A phenylalanine juts from a helix of the target, a tautomerase cis-CaaD-like domain-containing protein, with a methionine, a lysine and two aspartates close by. The binder modelled against this mixed hydrophobic and charged surface is a nanobody. Every structure and binding outcome here comes from computation, not experiment.

Target sequence: MLQITKFEMHSGADRNTFGNAAYAVCKTAKSSPGVNDAKYYWVNPNLIAFIVDAEPGSWGSGAQPTSEAMKALFDLSDISTQVANETWMGAREGTDNFNLAK

Starting nanobody: QGQLVESGGGLVQPGGSLRLSCADAGSTFSFYAMAWYRQAPGKERELVARIDFDGETRYADFVKGRFTISRDNAKSTLYLQMNSLKPEDTAMYYCARIDIRGFSLHKYWGQGTRVTVSA

Backbone model:
């Protein structure tokens, strides 16, 4: 399952601090139970997109973050605002959940 | 999730102390980060202090050293010890329960308790 989300940096925030916050979120997310991978990408100088590949019921839907992930998420949210969020099912998961393989 | 109930506000002289309490009736208190925010008349609500579920704390620059946030998970209660109070600390103080699920951050607010610091 992929979670795709975007964060827009606050006006007047430091871009290096924003990039470092995004790095910390990905690093701590990858260490979290059920997270297979986490990456971020610059969409433009003020907008970062995150892609987190995680098992259902882990990141983004059911699991409490670790202390390290929580700190990283607070640091991110102090200087940016979430502006988009999507969750995509894996192909096999979607086939099973949508009853498509009957 | 239970309601948040703040108490302990009141009128105090400059240099005085108050202890704010916030009772969380919910059974999962220990799973949340908790915070105190304040809002003075004509100003935006601002963070005073935050404590995560493992006890790590963060303070706004204006209150560090005078206020101490703490939590008692057995009693599902959040505290703010406020010492050396100043007139500029006059505000409505709000307890917040913070639910973080991946990138989703939700704040659940109490009704607030009023703190007035005046001579």
């Amino acid at each position: 399952m992929l979670q795709i989300t975007k964060f827009e940096m606050h006006s007047g925030a430091d871009r290096n601090t924003f990039g470092n916050a995004a790095y910390a979120v990905c690093k701590t997310a990858k260490s979290s139970p059920g997270v297979n991978d986490a990456k971020y990408y610059w969409v433009n100088p003020n907008l970062i997109a995150f892609i987190v590949d995680a098992e259902p019921g882990s990141w983004g839907s059911g699991a409490q973050p670790t202390s390290e992930a929580m700190k990283a998420l607070f640091d991110l949210s102090d200087i940016s605002t979430q502006v988009a969020n999507e969750t995509w099912m894996g192909a096999r998961e979607g086939t099973d959940n949508f009853n498509l393989a009957k | 999730q239970g309601q948040l109930v703040e108490s302990g506000g009141g009128l105090v002289q400059p240099g005085g102390s108050l202890r704010l309490s916030c009772a969380d009736a919910g059974s999962t208190f220990s799973f949340y980060a908790m915070a105190w925010y304040r809002q003075a008349p004509g100003k935006e609500r601002e963070l005073v202090a935050r404590i995560d579920f493992d006890g790590e704390t963060r303070y706004a620059d204006f209150v560090k050293g005078r206020f101490t946030i703490s939590r008692d998970n057995a009693k599902s209660t959040l505290y703010l010890q406020m010492n050396s109070l100043k007139p500029e600390d006059t505000a409505m103080y709000y307890c917040a329960r913070i639910d973080i699920r991946g990138f989703s951050l939700h704040k659940y607010w109490g009704q607030g308790t009023r703190v007035t610091v005046s001579a």

Numbering runs sequentially along each chain, without an antibody scheme. At the start, binder Ala33, Arg50, Ile98, Ile100 and Leu105 surround that phenylalanine, target Phe74. Each round edits the working design, the best nanobody so far.

## Round 1: Position 102

Changing Gly102 to Val in CDR3 is expected to reduce affinity sharply. The glycine only grazes target Trp59, Gly60 and Leu73, yet with valine no reliable binding pose emerges. Branching so near the backbone may distort the loop.

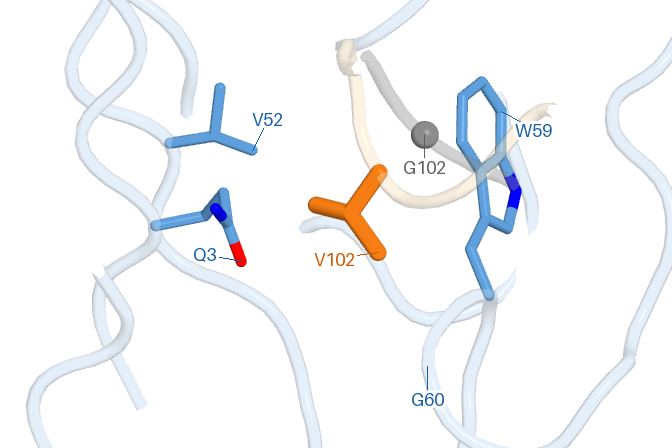
Gly102 to Val near target Trp59 and Gly60, with the old residue gray, the new one orange and target residues blue. The close-ups each come from a single predicted structure, whose polar contacts are dashed; only those that persist from model to model count as bonds in the text.

## Round 2: Position 53

Phe53 to Tyr in CDR2 leaves the ranking about level and is not kept. Both rings rest on target Met70. Tyrosine gains a hydrogen bond to the backbone of target Pro65 but gives up packing against Gln64, perhaps an even trade.

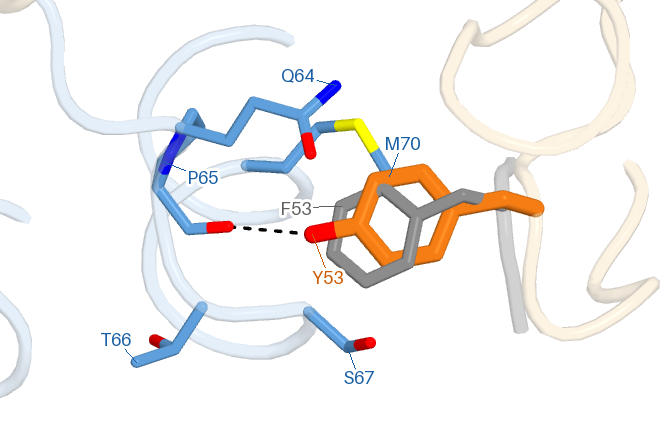
Phe53 to Tyr beside target Gln64, Pro65 and Met70.

## Round 3: Positions 50 and 105

With Arg50 to Tyr in CDR2 and Leu105 to Gln in CDR3, the predicted effect is strongly negative. Both original residues touch target Phe74, and the arginine forms a salt bridge with target Asp78. The variant cannot be placed with confidence, and neither edit can be blamed alone.

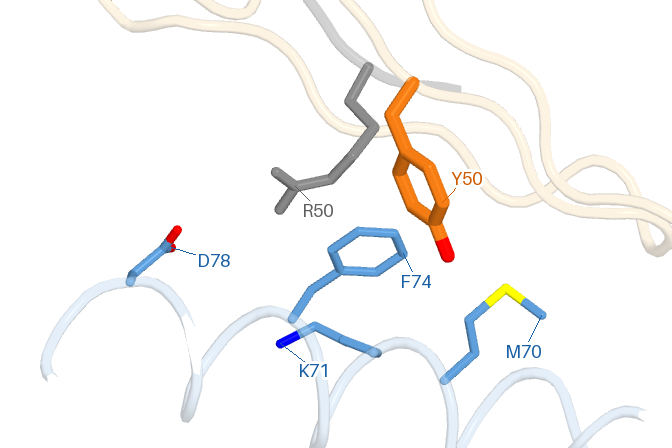
Arg50 to Tyr near target Phe74 and Asp78.

## Round 4: Positions 32 and 50

Tyr32 to Leu in CDR1, combined with Arg50 to Tyr, ranks lower. Binder position 32 goes from no steady contact to brushing target Gln64. The new tyrosine lies against target Met70 and Phe74, but the salt bridge to Asp78 disappears, as do those from binder Arg58 to target Asp75 and Asp78. Lost charge pairing is a plausible cause.

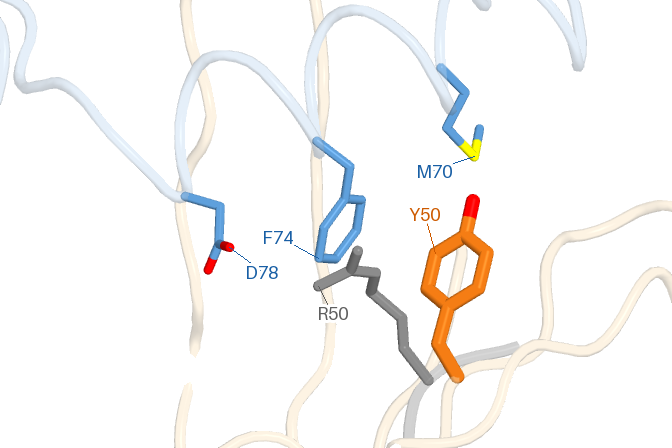
Arg50 to Tyr with target Met70, Phe74 and Asp78.

## Round 5: Positions 56 and 102

A variant carrying Glu56 to Gln in CDR2 and Gly102 to Phe is expected to be a weaker binder. Glutamine loses a faint contact with target Lys71, and the new ring merely skims target Gln3, Trp59, Gly60 and Asn85. Binder Phe103 also leaves target Phe7, so the added bulk may disturb its neighbor, though the edits are not separated.

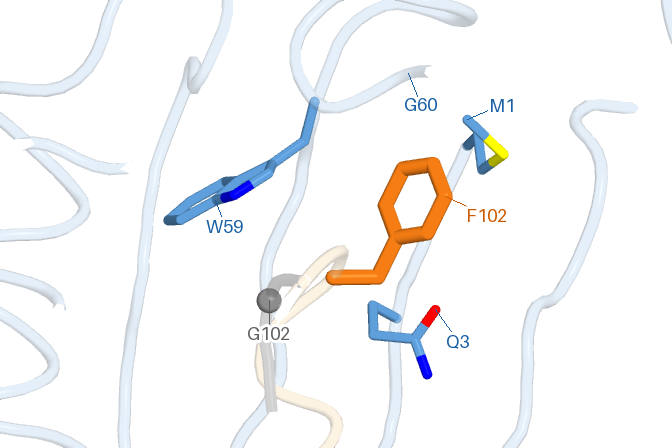
Gly102 to Phe near target Gln3, Trp59 and Gly60.

## Round 6: Position 56

The predicted effect of Glu56 to Asp is neutral. Glutamate scarcely reaches target Lys71 and the shorter aspartate has no steady partner, so there seems little to lose.

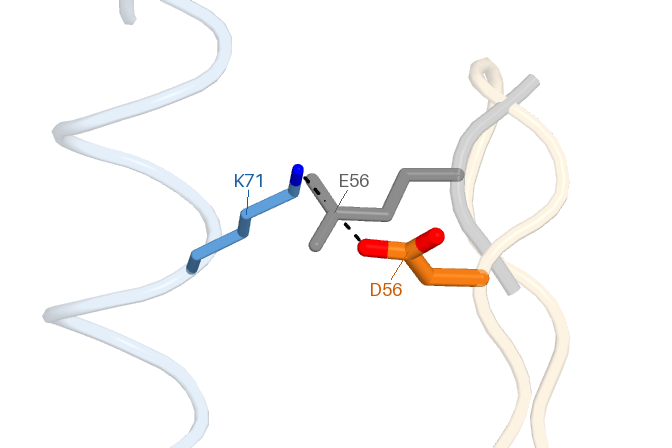
Glu56 to Asp near target Lys71.

## Round 7: Positions 52 and 102

Asp52 to Ile in CDR2, together with Gly102 to Leu, ranks about the same. The pose shifts, with binder position 52 moving from target Met70 to Lys71 and Phe74, and the leucine settling against target Met1, Gln3, Ser58 and Trp59. Losses elsewhere, including a hydrogen bond to target Gln64, may offset this packing. The starting nanobody remains the working design.

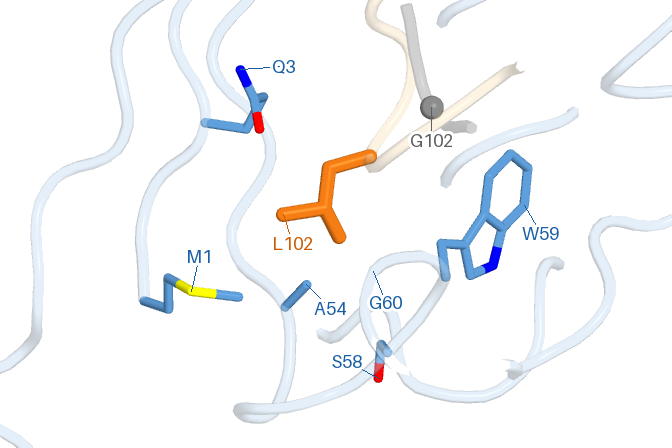
Gly102 to Leu among target Met1, Gln3, Ser58 and Trp59.

## Round 8: Position 103

Phe103 to Trp in CDR3 is expected to enhance affinity and is carried forward. The phenylalanine occupies a largely hydrophobic pocket that includes target Phe7, Phe50, Val52, Trp59 and Leu73. In a shifted pose, tryptophan keeps target Val52 and Leu73, reaches Ala29, Pro65 and Ala69, and hydrogen bonds through its backbone to Gln3. The larger ring probably suits this space better, although gains elsewhere, such as framework Leu47 meeting target Asp78, may contribute.

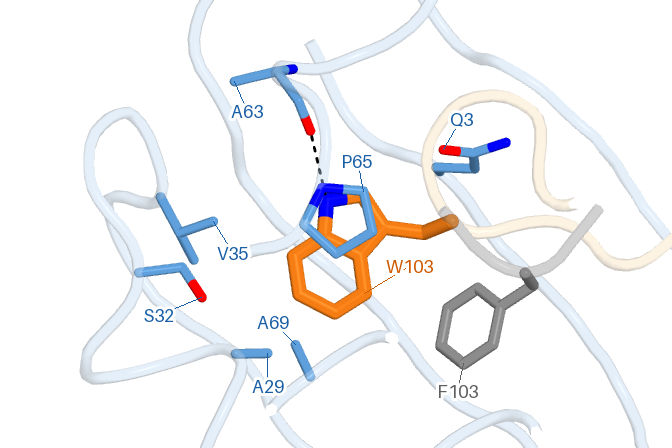
Phe103 to Trp among target Gln3, Ala29, Pro65 and Ala69.

## Round 9: Position 98

Ile98 to Leu in CDR3 ranks lower than the new working design. Either isomer touches target Phe74, so the local contact does not explain the result. The cost may be indirect, since binder Phe31 loses target Gln64 and Met70, and binder Arg50 loses a hydrogen bond to the target backbone.

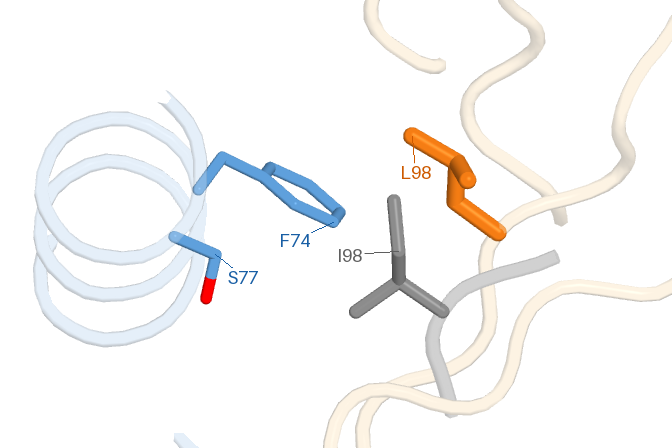
Ile98 to Leu beside target Phe74 and Ser77.

## Round 10: Position 50

Arg50 to Leu is expected to give a much weaker binder. In the working design, arginine lies against target Phe74, hydrogen bonds to its backbone and forms salt bridges with Asp75 and Asp78. Leucine can offer only packing, and no dependable pose is found. This single edit suggests that the site needs arginine's charge and reach.

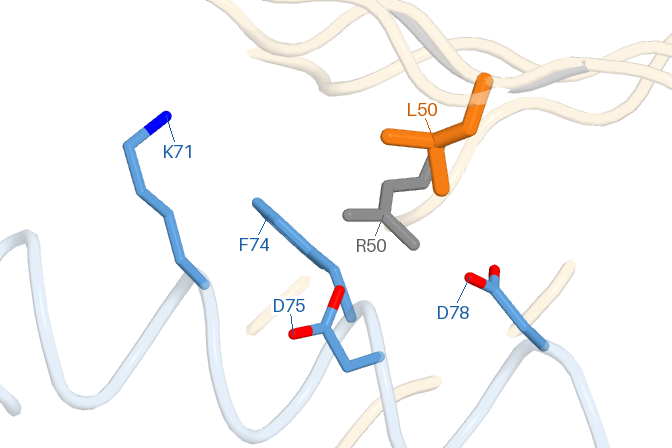
Arg50 to Leu, laid onto the earlier pose, with target Phe74, Asp75 and Asp78.

## Round 11: Position 105

For Leu105 to Val, the predicted effect is positive, and the edit joins the working design. Valine preserves leucine's contact with target Phe7 and its backbone hydrogen bond to target Gln82, while adding contact with Leu73. The more compact side chain may sit more snugly here.

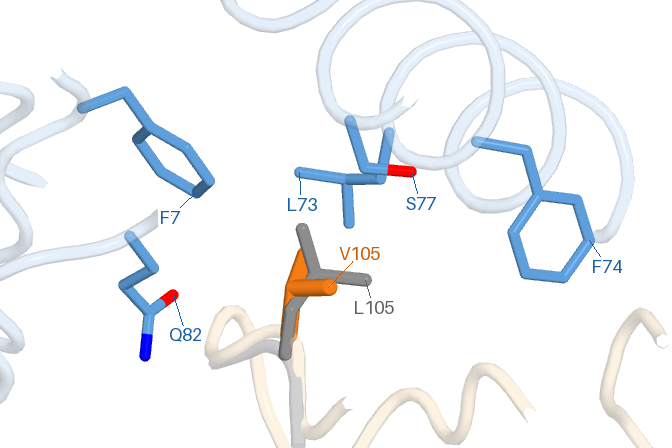
Leu105 to Val with target Phe7, Leu73 and Gln82.

## Round 12: Position 56

Glu56 to Asp, tried in this newer background, leaves expected affinity essentially unchanged and is not kept. Glutamate now forms a salt bridge with target Lys71, and aspartate does the same. Chain length appears to matter little.

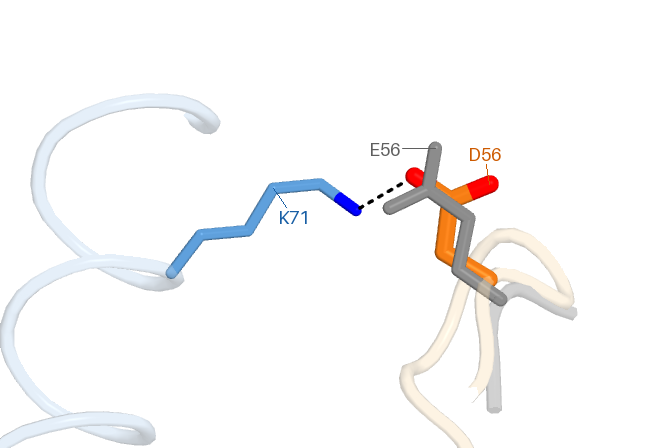
Glu56 to Asp beside target Lys71.

## Round 13: Position 104

Ser104 to Asn in CDR3 ranks level with the working design, so serine stays. Serine hydrogen bonds to target Gln82 and Asn85, whereas asparagine touches both but bonds only to Gln82. New hydrogen bonds from binder Tyr37 and Lys107 to the target backbone may compensate.

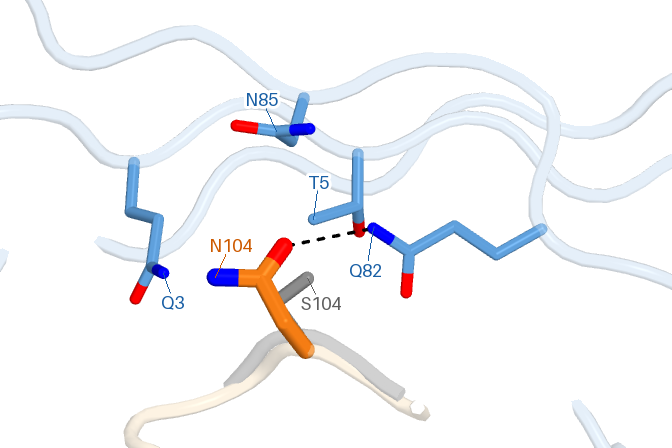
Ser104 to Asn near target Gln82 and Asn85.

## Round 14: Positions 50 and 105

Pairing Arg50 to Leu with Val105 to Ile is expected to reduce affinity greatly. No trustworthy pose remains to show whether isoleucine could keep valine's contacts with target Phe7 and Leu73. Removing the arginine and its salt bridges ranks far lower even alone, so this round says little about isoleucine.

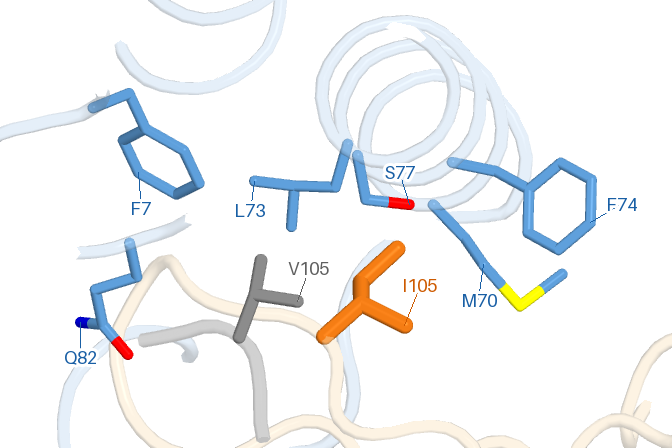
Val105 to Ile near target Phe7, Leu73 and Gln82.

## Round 15: Positions 29 and 31

With Phe29 to Asn and Phe31 to Tyr, both in CDR1, the design ranks higher, and both edits are kept. Binder position 29 has no steady target contact before or after, and either ring at 31 rests on target Met70. Binder Lys107 gains contact with target Ser77, but the contacts neither clearly explain the improvement nor assign it to one edit.

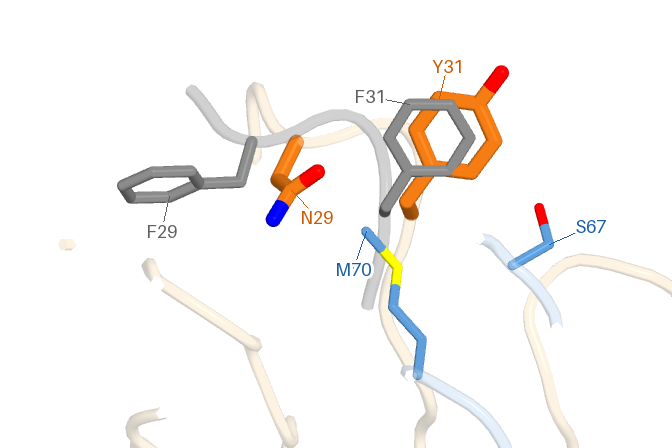
Phe31 to Tyr and Phe29 to Asn, with target Ser67 and Met70.

## Round 16: Positions 58 and 98

Arg58 to Lys in CDR2 and Ile98 to Thr together have no appreciable predicted effect and are not adopted. Lysine keeps the salt bridge to target Asp75 and adds one to Asp78, while threonine still touches target Phe74. Binder Trp103 loses its hydrogen bond to target Gln3, so gains and losses may cancel.

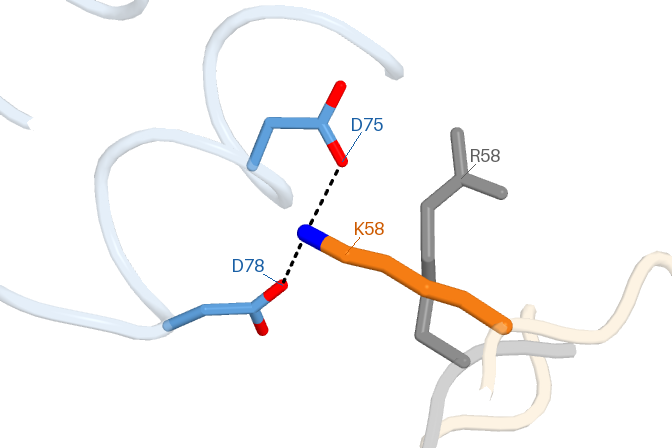
Arg58 to Lys beside target Asp75 and Asp78.

## What the target wants

The best design is that of round 15, which carries Phe29 to Asn, Phe31 to Tyr, Phe103 to Trp and Leu105 to Val. It ranks far higher than the start, and its interface is predicted with confidence.

Final nanobody: QGQLVESGGGLVQPGGSLRLSCADAGSTNSYYAMAWYRQAPGKERELVARIDFDGETRYADFVKGRFTISRDNAKSTLYLQMNSLKPEDTAMYYCARIDIRGWSVHKYWGQGTRVTVSA

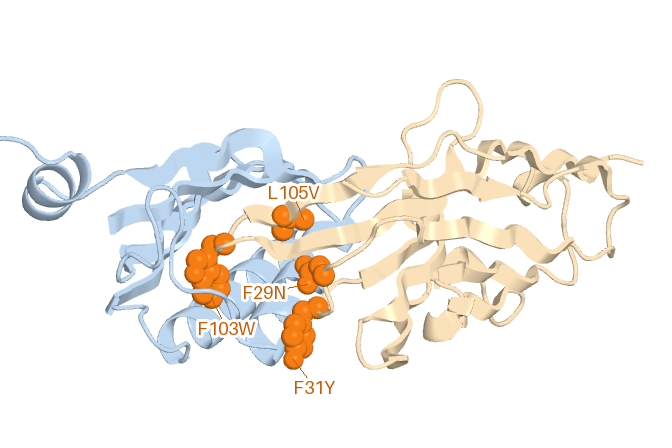
The final complex, with the target pale blue, the binder pale orange and side chains that differ from the start as orange spheres.

The predictions favor a hydrophobic CDR3, with tryptophan at 103 in the pocket by target Val52 and Leu73, and compact valine at 105 against target Phe7. Binder Tyr31, Phe53, Ile98 and Ile100 cover the helix face bearing target Met70 and Phe74, with Tyr31 supported only as a pair with Asn29. Around this patch they favor complementary charge: binder Arg50 and a basic residue at 58 facing target Asp75 and Asp78, and acidic residues at binder 52, 54 and 56 near target Lys71, although the acid at 52 appears replaceable.

The predictions disfavor replacing Arg50 with leucine or tyrosine, and placing leucine at 98 or valine at 102. Conservative swaps at binder positions 53, 56 and 104 are tolerated but bring no expected gain.